Scientist: The target is a DUF2218 domain-containing protein from Actinomycetes.

Target sequence: MLRTQARVPTPSANRYAKQLCSHFSHRVKAEWSPPTGFIEFPRGGTCHLRADTDGLLLIAEATVPELLDRIRVTVGGHLERFARRDGLEVTWE

Starting antibody Fv, numbered sequentially along each chain: VH: QVQLQQSGPELVRPGVSVKISCKGSGYTFEDYGIHWVKQSHAESLEWIGVIYTEKGRTNYNQKFKDKATMTVDISSSTAYLELARLTSEDSAIYYCAREDIFQDIIDYWGQGTLVTVSS VL: DIVMTQTPKFLLVSAGDKVTITCKASQSIDDSLTWYQQKPGQSPKLLIYYASKRAAGVPDRFTGSGYGTDFTFTISTVQAEDLAVYFCQQSGSFPYTFGGGTKVEIK

The predicted pose of the binder on its target:
């Protein structure tokens, strides 16, 4: 299981996490149960979310590098688009 | 090569049903949703709905909820659109189009299926 | 439903002209706007997504811009092969909706 994570500083972590999970829930299994949530992508990939007062933790997992890359680009890109006014940038470790 | 191959044209009488197929090949089928779009004339596109391979999740345009039924068969990489109780207003070209679930963009369209309802 | 008002409905232009097409959404869709090209007898083809991002293989002369409710699509130097109907489409909320299309003809 391959894994990467991103720590996104924001005072709006709960709102963005809810927005991410709600967006994907129309497409795949996704749930937000604060302070944690998840998105289950095709082919067994996942992204876990945790909101705290300092920000949002995103944890992507997949069995192959191509799927992991798609998940991190997808989740990071959506968050950056949702948070355009805040100028958020998602950097994965 | 990515391909969305739709079933051939349909000439049908009012009151019957038709089932259109859309077979995907050249890509990982389960990574994509399938959208259905009606084109009544050159400048009229209407979104019917979308179906995803994960548990057959659907979202229908309310306008079509009593007209259209979408299904998907993952084992054959094929999506289906069934149109019920056809009238002349249902005469159109029907497209399937795939949505990249990761990018949520529609990036490829099938060739279209002409449905003609004649009395 | 979000109404997409696309203008103009028709353009007759010369090769080399700049083409500008606009779409207005009845409520904000942020950047969730797509532009398609449909050449005669063909299915729609993706040109621009997220308002301004060019799809792979799409020439640089095609650009998009906008955010919220007002969106613009431009062909900087139109070519003969650009004869088509162009559509905007919003994906900000279900049901997805399309603009009424712009038919571009080349003299």
């Amino acid at each position: 299981m391959l894994r990467t994570q991103a720590r996104v500083p924001t005072p709006s972590a709960n709102r963005y996490a809810k927005q991410l999970c709600s967006h994907f829930s129309h497409r795949v299994k996704a749930e937000w149960s604060p302070p944690t949530g998840f998105i289950e992508f095709p082919r067994g990939g996942t992204c876990h979310l945790r909101a705290d007062t300092d920000g949002l933790l995103l944890i992507a997992e997949a069995t192959v590098p191509e799927l992991l890359d798609r998940i991190r680009v997808t989740v990071g890109g959506h968050l950056e688009r949702f948070a355009r006014r805040d100028g958020l940038e998602v950097t994965w470790e | 090569q990515v391909q969305l191959q739709q079933s051939g044209p349909e000439l049908v009488r009012p009151g019957v049903s038709v089932k259109i197929s859309c077979k995907g090949s050249g890509y990982t089928f389960e990574d994509y949703g399938i959208h259905w779009v009606k084109q009544s004339h050159a400048e009229s596109l209407e979104w019917i709905g979308v179906i995803y391979t994960e548990k057959g999740r659907t979202n229908y345009n309310q306008k079509f909820k009593d007209k259209a039924t979408m299904t998907v068969d993952i084992s054959s990489s094929t999506a289906y659109l069934e149109l019920a109780r056809l009238t002349s207003e249902d005469s159109a070209i029907y497209y399937c189009a795939r949505e990249d679930i990761f990018q949520d963009i529609i990036d490829y369209w099938g060739q279209g299926t002409l449905v003609t309802v004649s009395s | 439903d979000i109404v997409m008002t696309q203008t103009p409905k028709f353009l007759l232009v010369s090769a080399g002209d700049k083409v500008t097409i606009t779409c207005k959404a009845s409520q904000s869709i942020d950047d969730s706007l797509t532009w398609y090209q449909q050449k005669p007898g063909q299915s729609p083809k993706l040109l621009i997504y997220y308002a301004s991002k060019r799809a792979a293989g799409v020439p640089d002369r095609f650009t998009g811009s906008g955010y919220g409710t007002d969106f613009t699509f431009t062909i900087s130097t139109v070519q003969a092969e650009d004869l088509a109907v162009y559509f905007c489409q919003q994906s900000g909320s279900f049901p997805y909706t399309f603009g009424g299309g712009t038919k571009v003809e080349i003299k």

All structures and effects here come from computer predictions, and none has been confirmed by experiment.

What happens with L:Phe94 to Tyr? The light-chain phenylalanine rests against the target's His26.

Colleague: Predicted affinity is essentially unchanged, so the parent sequence stays. Tyrosine meets His26 too, and its hydroxyl seems to add little.

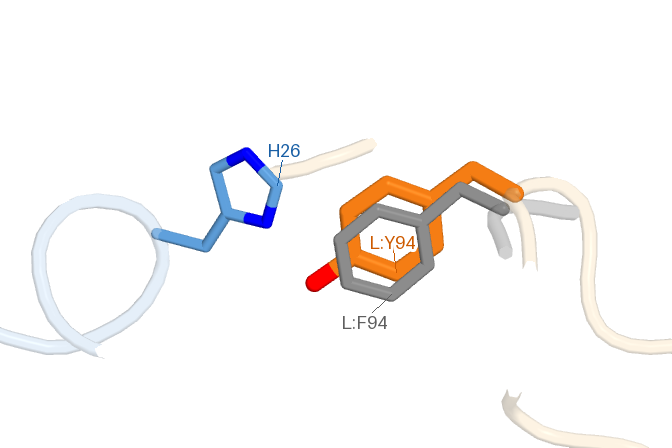
L:Phe94 to Tyr beside His26, with the old side chain gray, the new one orange and target residues blue. The close-ups each come from a single predicted structure, whose polar contacts are dashed; the description keeps to bonds found in a majority of the models.

Scientist: And H:Tyr52 to Ala, where the heavy-chain ring lies against the target's Arg27?

Colleague: That is expected to reduce affinity sharply. Alanine hardly reaches Arg27, and H:Ile101 loses that contact too. The ring probably supports the arginine's flat, charged end, as a methyl group cannot.

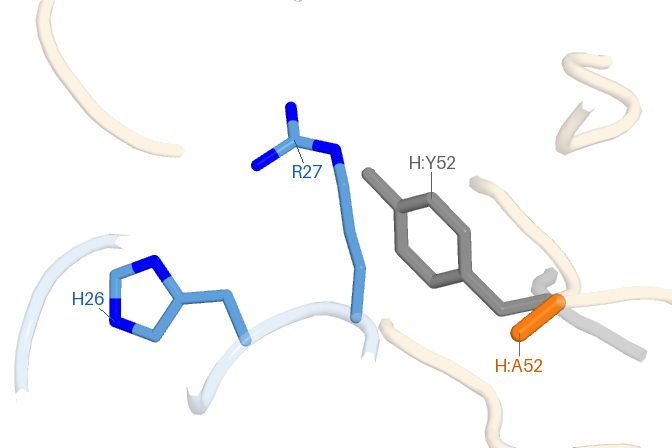
H:Tyr52 to Ala, with the target's His26 and Arg27.

Scientist: Take H:Asp31 to Tyr, H:Asp100 to Asn, H:Gln103 to Phe and H:Asp104 to Tyr. In that order, the old residues pair with the target's Arg43 and Arg70, pair with Arg70, graze His78, and bond to His23, Arg27 and His78.

Colleague: By the model, this variant is far less likely to bind. The new rings find contacts, including H:Phe103 with Val73 and H:Tyr104 with Phe24, but the aspartates' salt bridges vanish. Removing so much negative charge opposite arginines may be the cost, though no mutation is isolated.

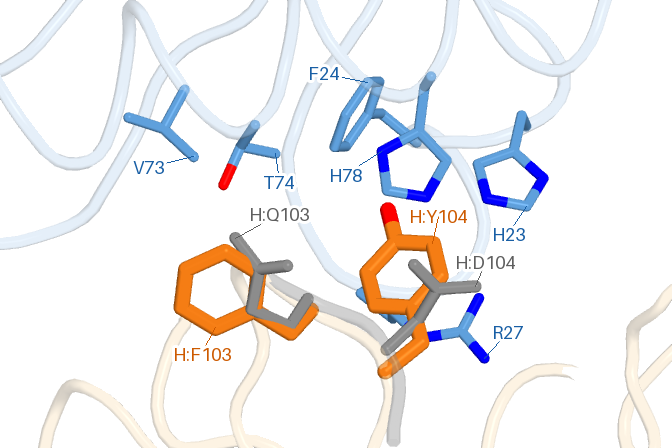
H:Asp104 to Tyr and H:Gln103 to Phe, near the target's His23, Phe24, Arg27, Val73 and His78.

Scientist: What about H:Asp104 to Ser alone, replacing the salt bridge partner of Arg27 that also hydrogen-bonds to His23 and His78?

Colleague: It is expected to enhance affinity and becomes the parent sequence. Serine hydrogen-bonds to His23 and Arg27. Nearby, H:Ile101 shifts from Arg27 to Pro42, and the H:Phe102 backbone bonds to His78 instead of Thr74. A smaller polar residue may let the loop settle better, while H:Glu99 still balances Arg27's charge.

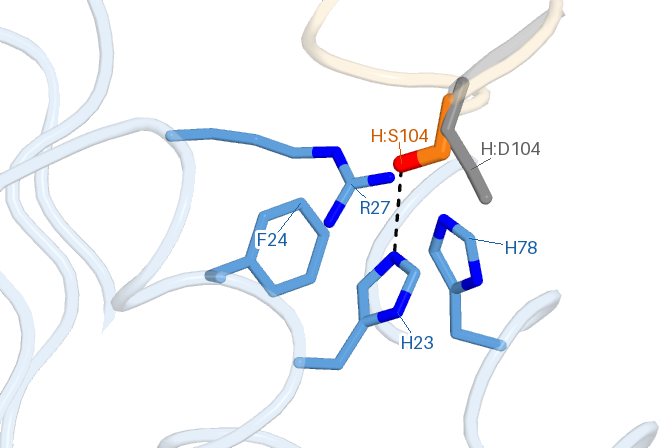
H:Asp104 to Ser among the target's His23, Phe24, Arg27 and His78.

Scientist: Next come H:Thr28 to Val, H:Ile101 to Thr, H:Phe102 to Glu and L:Tyr96 to Phe. H:Thr28 brushes Arg43, H:Ile101 touches Pro42, and L:Tyr96 hydrogen-bonds to Arg27. H:Phe102 nestles among the target's Phe41, Pro42, Leu67, Arg70 and Thr74.

Colleague: Predicted affinity falls steeply. H:Val28 meets Arg43 and H:Glu102 pairs with Arg70, but H:Asp100 loses that salt bridge. The loop gives up much of its nonpolar contact, and L:Phe96 has no hydroxyl for Arg27. Any of these losses could contribute.

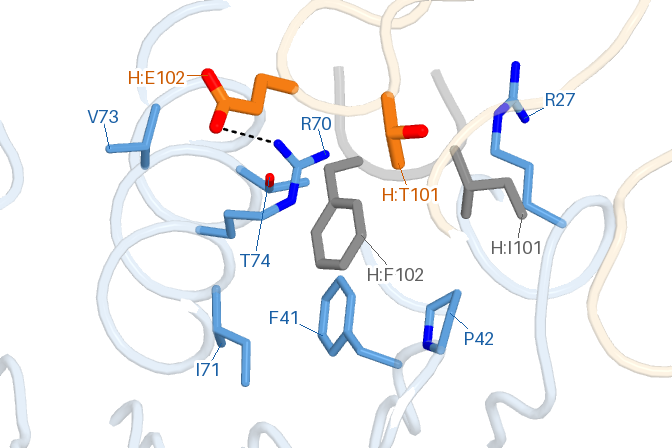
H:Phe102 to Glu and H:Ile101 to Thr, near the target's Phe41, Pro42, Arg70 and Thr74.

Scientist: How does H:Ser104 to Leu fare, given serine's hydrogen bonds to His23 and Arg27?

Colleague: The model makes binding much less likely. Leucine presses against His23, Phe24 and Arg27, but its side chain cannot hydrogen-bond. This spot apparently favors a small polar group over nonpolar bulk.

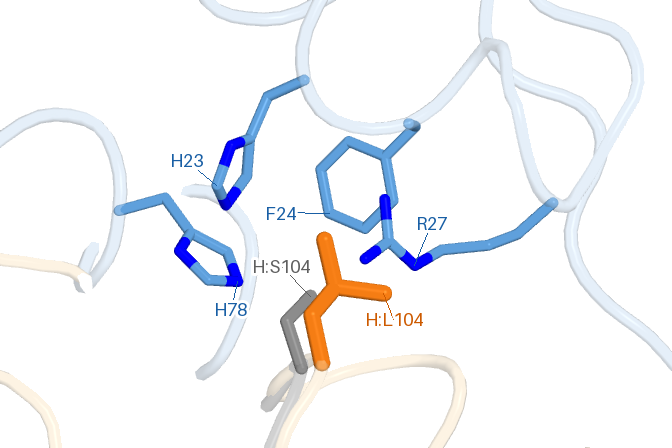
H:Ser104 to Leu, with the target's His23, Phe24, Arg27 and His78.

Scientist: And H:Gln103 to Arg? The glutamine only skims Thr74 and His78.

Colleague: No real change in affinity is expected, and the parent sequence is kept. Arginine skims the same residues, probably leaving its charge in solvent.

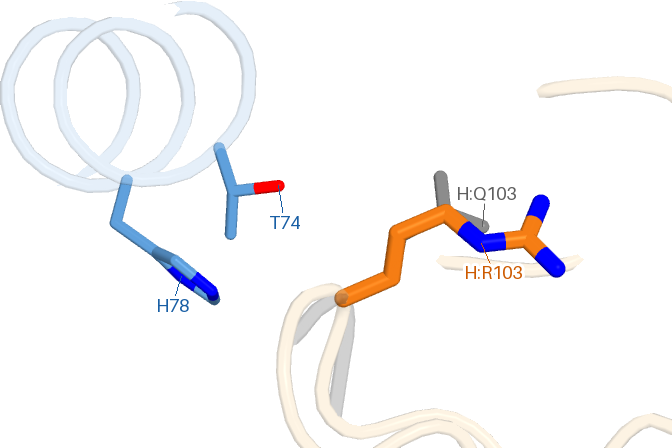
H:Gln103 to Arg beside the target's Thr74 and His78.

Scientist: Consider H:Asp31 to Glu, H:Tyr52 to Lys, H:Asp100 to Asn and L:Asp31 to His. The heavy-chain aspartates pair with Arg70, H:Asp31 also with Arg43, and L:Asp31 with the target's Arg81. The tyrosine contacts His26 and Arg27.

Colleague: Binding becomes far less likely by the model, which finds no reliable placement for the antibody. New contacts therefore cannot be read. Removing acids and adding a lysine plausibly suits this arginine-rich surface poorly.

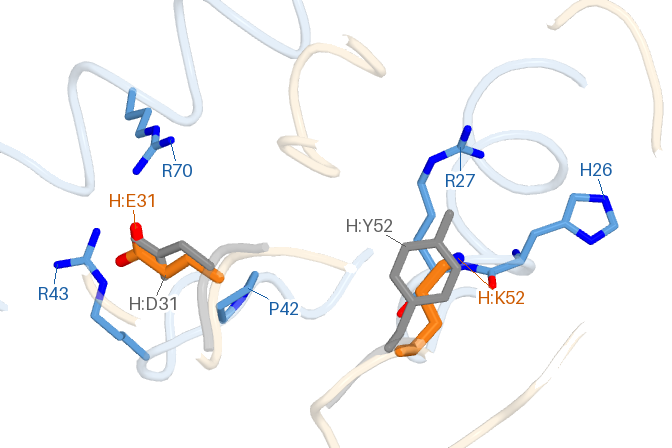
H:Asp31 to Glu and H:Tyr52 to Lys, overlaid on the parent's pose near the target's His26, Arg27, Arg43 and Arg70.

Scientist: What does H:Phe102 to Glu do by itself, in the ring's site between Phe41, Pro42, Leu67, Arg70 and Thr74?

Colleague: A large reduction in affinity is expected. Glutamate pairs with Arg70 and keeps the backbone bond to His78, but loses Pro42 and Leu67. A salt bridge apparently cannot repay the cost of putting a charge in this partly nonpolar pocket.

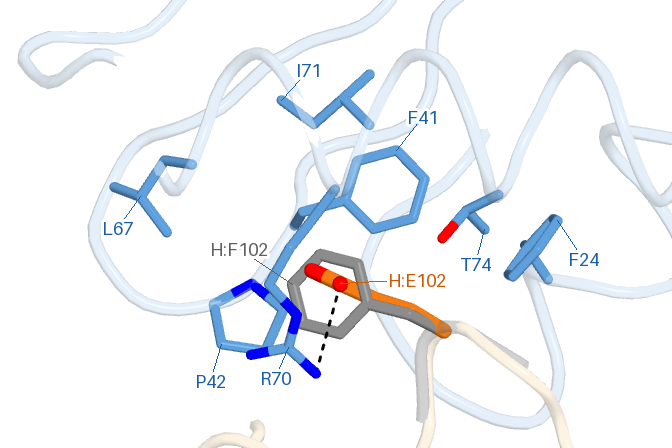
H:Phe102 to Glu amid the target's Phe41, Pro42, Leu67, Arg70 and Thr74.

Scientist: Now take H:Tyr52 to Arg, H:Phe102 to His, L:Phe94 to Ile and L:Tyr96 to Phe. H:Phe102 fills that pocket, while the others contact His26, Arg27 or both.

Colleague: This variant is much less likely to bind, by the model. H:Arg52 bonds to the backbone of His26 and Arg27, and L:Ile94 still meets His26. H:His102 bonds to Thr74 but misses Pro42 and Leu67, while L:Phe96 loses the Arg27 hydrogen bond. The new polar contacts seem not to offset the losses, whose shares are unclear.

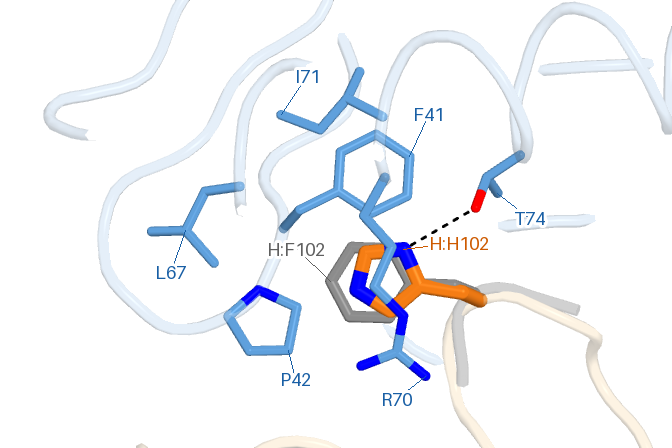
H:Phe102 to His, with the target's Phe41, Pro42, Leu67, Arg70 and Thr74.

Scientist: What of H:Glu30 to Leu, H:Glu54 to Gly, H:Arg57 to Tyr and L:Phe94 to Tyr? H:Glu30 lies against Arg43, and H:Glu54 grazes the target's Arg27, Val28 and Lys29. H:Arg57 contacts Arg27 and Val28, and L:Phe94 contacts His26.

Colleague: Together they are expected to enhance affinity, and all pass into the parent sequence. Both tyrosines keep their predecessors' contacts, H:Leu30 just brushes Pro42, and H:Gly54 makes no lasting contact. H:Asp31 now also leans on Arg70. Replacing a positive charge beside Arg27 with a ring may help, but that mutation is not isolated. L:Phe94 to Tyr alone looks neutral.

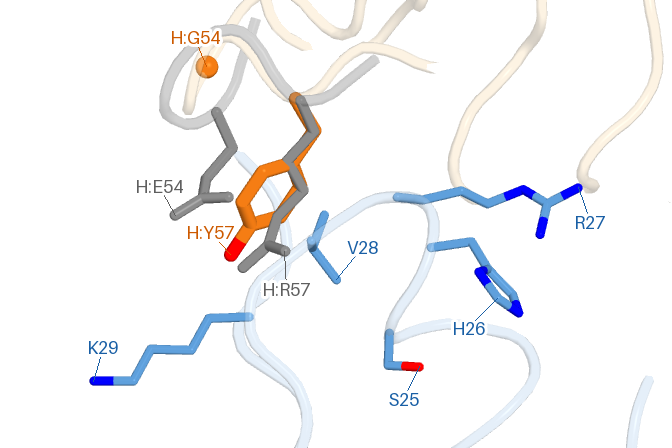
H:Arg57 to Tyr and H:Glu54 to Gly, along the target's Ser25 through Lys29.

Scientist: And H:Tyr52 to Pro, at the ring that still contacts Arg27?

Colleague: Expected affinity drops a long way. Proline scarcely meets Arg27, and H:Tyr57 loses both Arg27 and Val28, although H:Lys55 gains a salt bridge to the target's Glu40. As with alanine, the missing ring is a likely cause, and proline may also distort the loop.

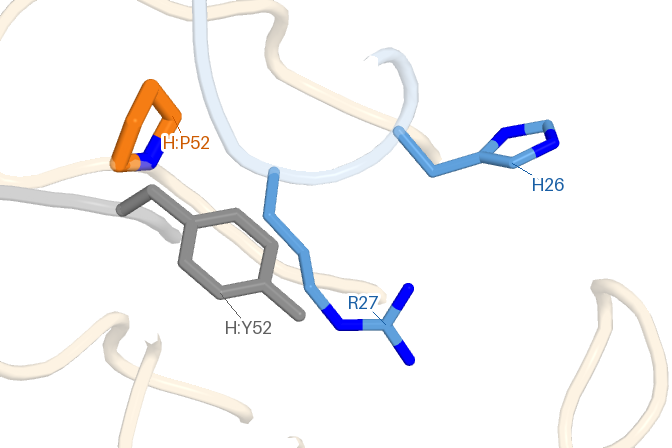
H:Tyr52 to Pro near the target's His26 and Arg27.

Scientist: Suppose we combine H:Thr28 to Asp, H:Leu30 to Asp, H:Gln103 to Glu and L:Tyr94 to Phe. The first two lightly touch Arg43 and Pro42, respectively, while H:Gln103 rests on Thr74 and L:Tyr94 on His26.

Colleague: The model rates binding far less likely and docks the antibody differently. H:Asp30 now pairs with Arg81, and L:Phe94 lands on the target's Glu66. Extra acids may favor a competing arrangement, so a positive surface does not necessarily reward more negative charge.

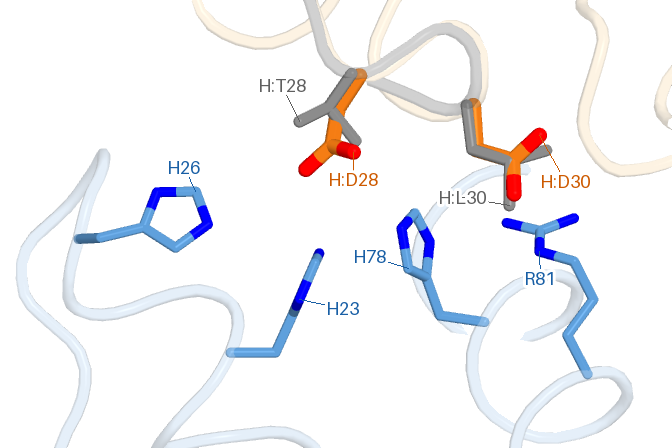
H:Leu30 to Asp and H:Thr28 to Asp, with the parent overlaid on the variant's pose near the target's His23, His26, His78 and Arg81.

Scientist: How about H:Tyr32 to Trp, H:Glu99 to Arg, H:Ile101 to Met and H:Ser104 to Arg? H:Tyr32 hydrogen-bonds to Arg70, H:Glu99 pairs with Arg27, H:Ile101 touches Pro42, and H:Ser104 bonds to His23 and Arg27.

Colleague: Predicted binding is much less likely, and no trustworthy pose emerges. Arginines replacing partners of Arg27 could repel it and crowd the site, though the other mutations may contribute.

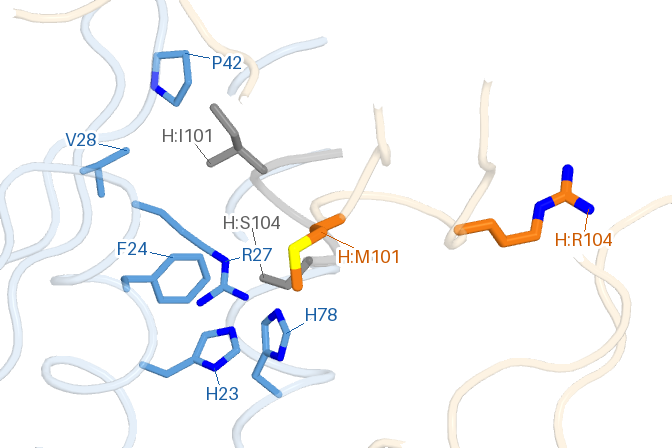
H:Ile101 to Met and H:Ser104 to Arg, overlaid on the parent's pose near the target's His23, Arg27, Pro42 and His78.

Scientist: What about H:Ile101 to Leu alone? The isoleucine sits against Pro42.

Colleague: That is expected to reduce affinity. Leucine contacts Arg27 instead, and neighboring H:Phe102 loses its contact with the target's Ile71. The side chains are equal in size, so their branching probably affects how the loop sits.

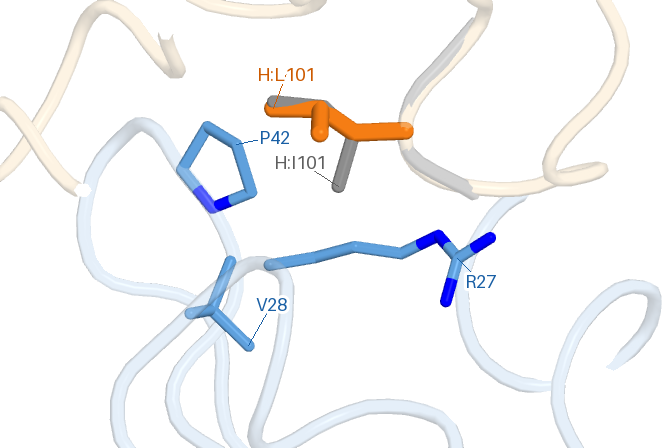
H:Ile101 to Leu, with the target's Arg27, Val28 and Pro42.

Scientist: Take H:Tyr32 to Phe, H:Tyr52 to Leu, H:Asp100 to Glu and L:Tyr50 to Phe. H:Tyr32 and H:Asp100 bond to Arg70, H:Tyr52 lies against Arg27, and L:Tyr50 against Arg81.

Colleague: By the model, the chance of binding falls greatly, with no dependable pose to inspect. Each mutation alters an arginine's partner by removing a hydroxyl, removing a ring or lengthening an acid, so modest changes may add up.

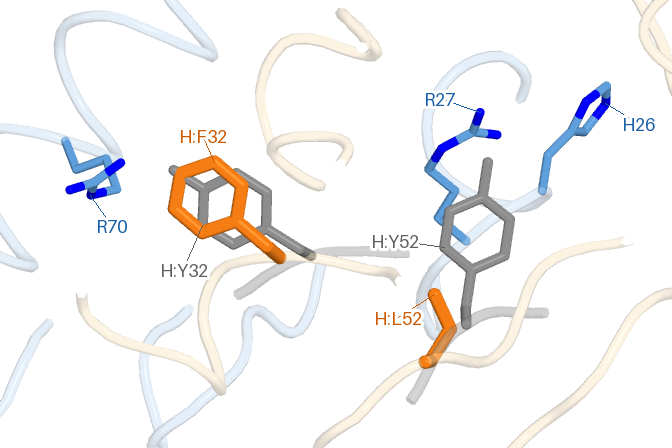
H:Tyr52 to Leu and H:Tyr32 to Phe, with the target's His26, Arg27 and Arg70.

Scientist: And H:Asp31 to Asn, H:Lys55 to Gly, H:Ser104 to Thr and L:Ser32 to His? H:Asp31 pairs with Arg43 and Arg70, H:Lys55 has no stable partner, H:Ser104 bonds to His23 and Arg27, and L:Ser32 grazes Arg81.

Colleague: They are expected to reduce affinity considerably. H:Asn31 forms no salt bridges, and H:Thr104 keeps the hydrogen bond to His23 but not to Arg27. H:Gly55 and L:His32 contribute little contact. Lost charge pairing and the extra methyl group are both plausible causes.

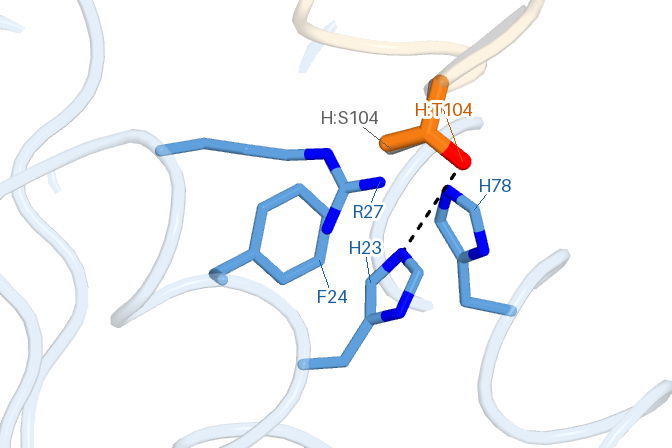
H:Ser104 to Thr among the target's His23, Phe24, Arg27 and His78.

Scientist: Which design comes out best overall?

Colleague: The one carrying H:Glu30 to Leu, H:Glu54 to Gly, H:Arg57 to Tyr, H:Asp104 to Ser and L:Phe94 to Tyr. Its interface is confidently modelled, and it is predicted to be far more likely to bind than the starting antibody.

Its sequence: VH: QVQLQQSGPELVRPGVSVKISCKGSGYTFLDYGIHWVKQSHAESLEWIGVIYTGKGYTNYNQKFKDKATMTVDISSSTAYLELARLTSEDSAIYYCAREDIFQSIIDYWGQGTLVTVSS VL: DIVMTQTPKFLLVSAGDKVTITCKASQSIDDSLTWYQQKPGQSPKLLIYYASKRAAGVPDRFTGSGYGTDFTFTISTVQAEDLAVYFCQQSGSYPYTFGGGTKVEIK

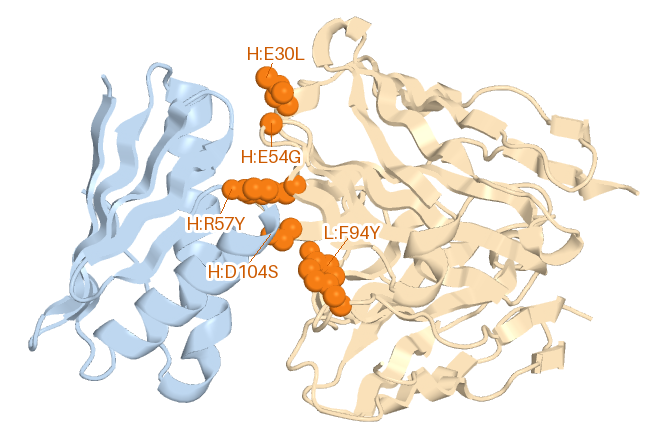
The final complex, with the target pale blue, the binder pale orange and side chains that differ from the start as orange spheres.

Scientist: So what does this target want from a binder?

Colleague: The predictions favor well-placed acids and tyrosines around its arginines. Arg27 takes H:Glu99, the rings of H:Tyr52 and H:Tyr57, and the hydroxyl of L:Tyr96. Arg70 takes H:Tyr32, H:Asp100 and H:Asp31, which also reaches Arg43. Arg81 takes L:Asp31 and L:Tyr50. Many of these are only changed in groups, so their individual worth is uncertain.

Single mutations make the clearest case for an aromatic ring at H:52, isoleucine at H:101, phenylalanine at H:102 in the pocket by Phe41 and Leu67, and a small polar serine at H:104. H:103 tolerates glutamine or arginine, and L:94 phenylalanine or tyrosine.

The predictions argue against removing the H:52 ring, placing an acid in the H:102 pocket or adding nonpolar bulk at H:104. More tentatively, they disfavor neutralizing the aspartates paired with Arg70, adding positive charge beside Arg27 or scattering extra acids around the rim.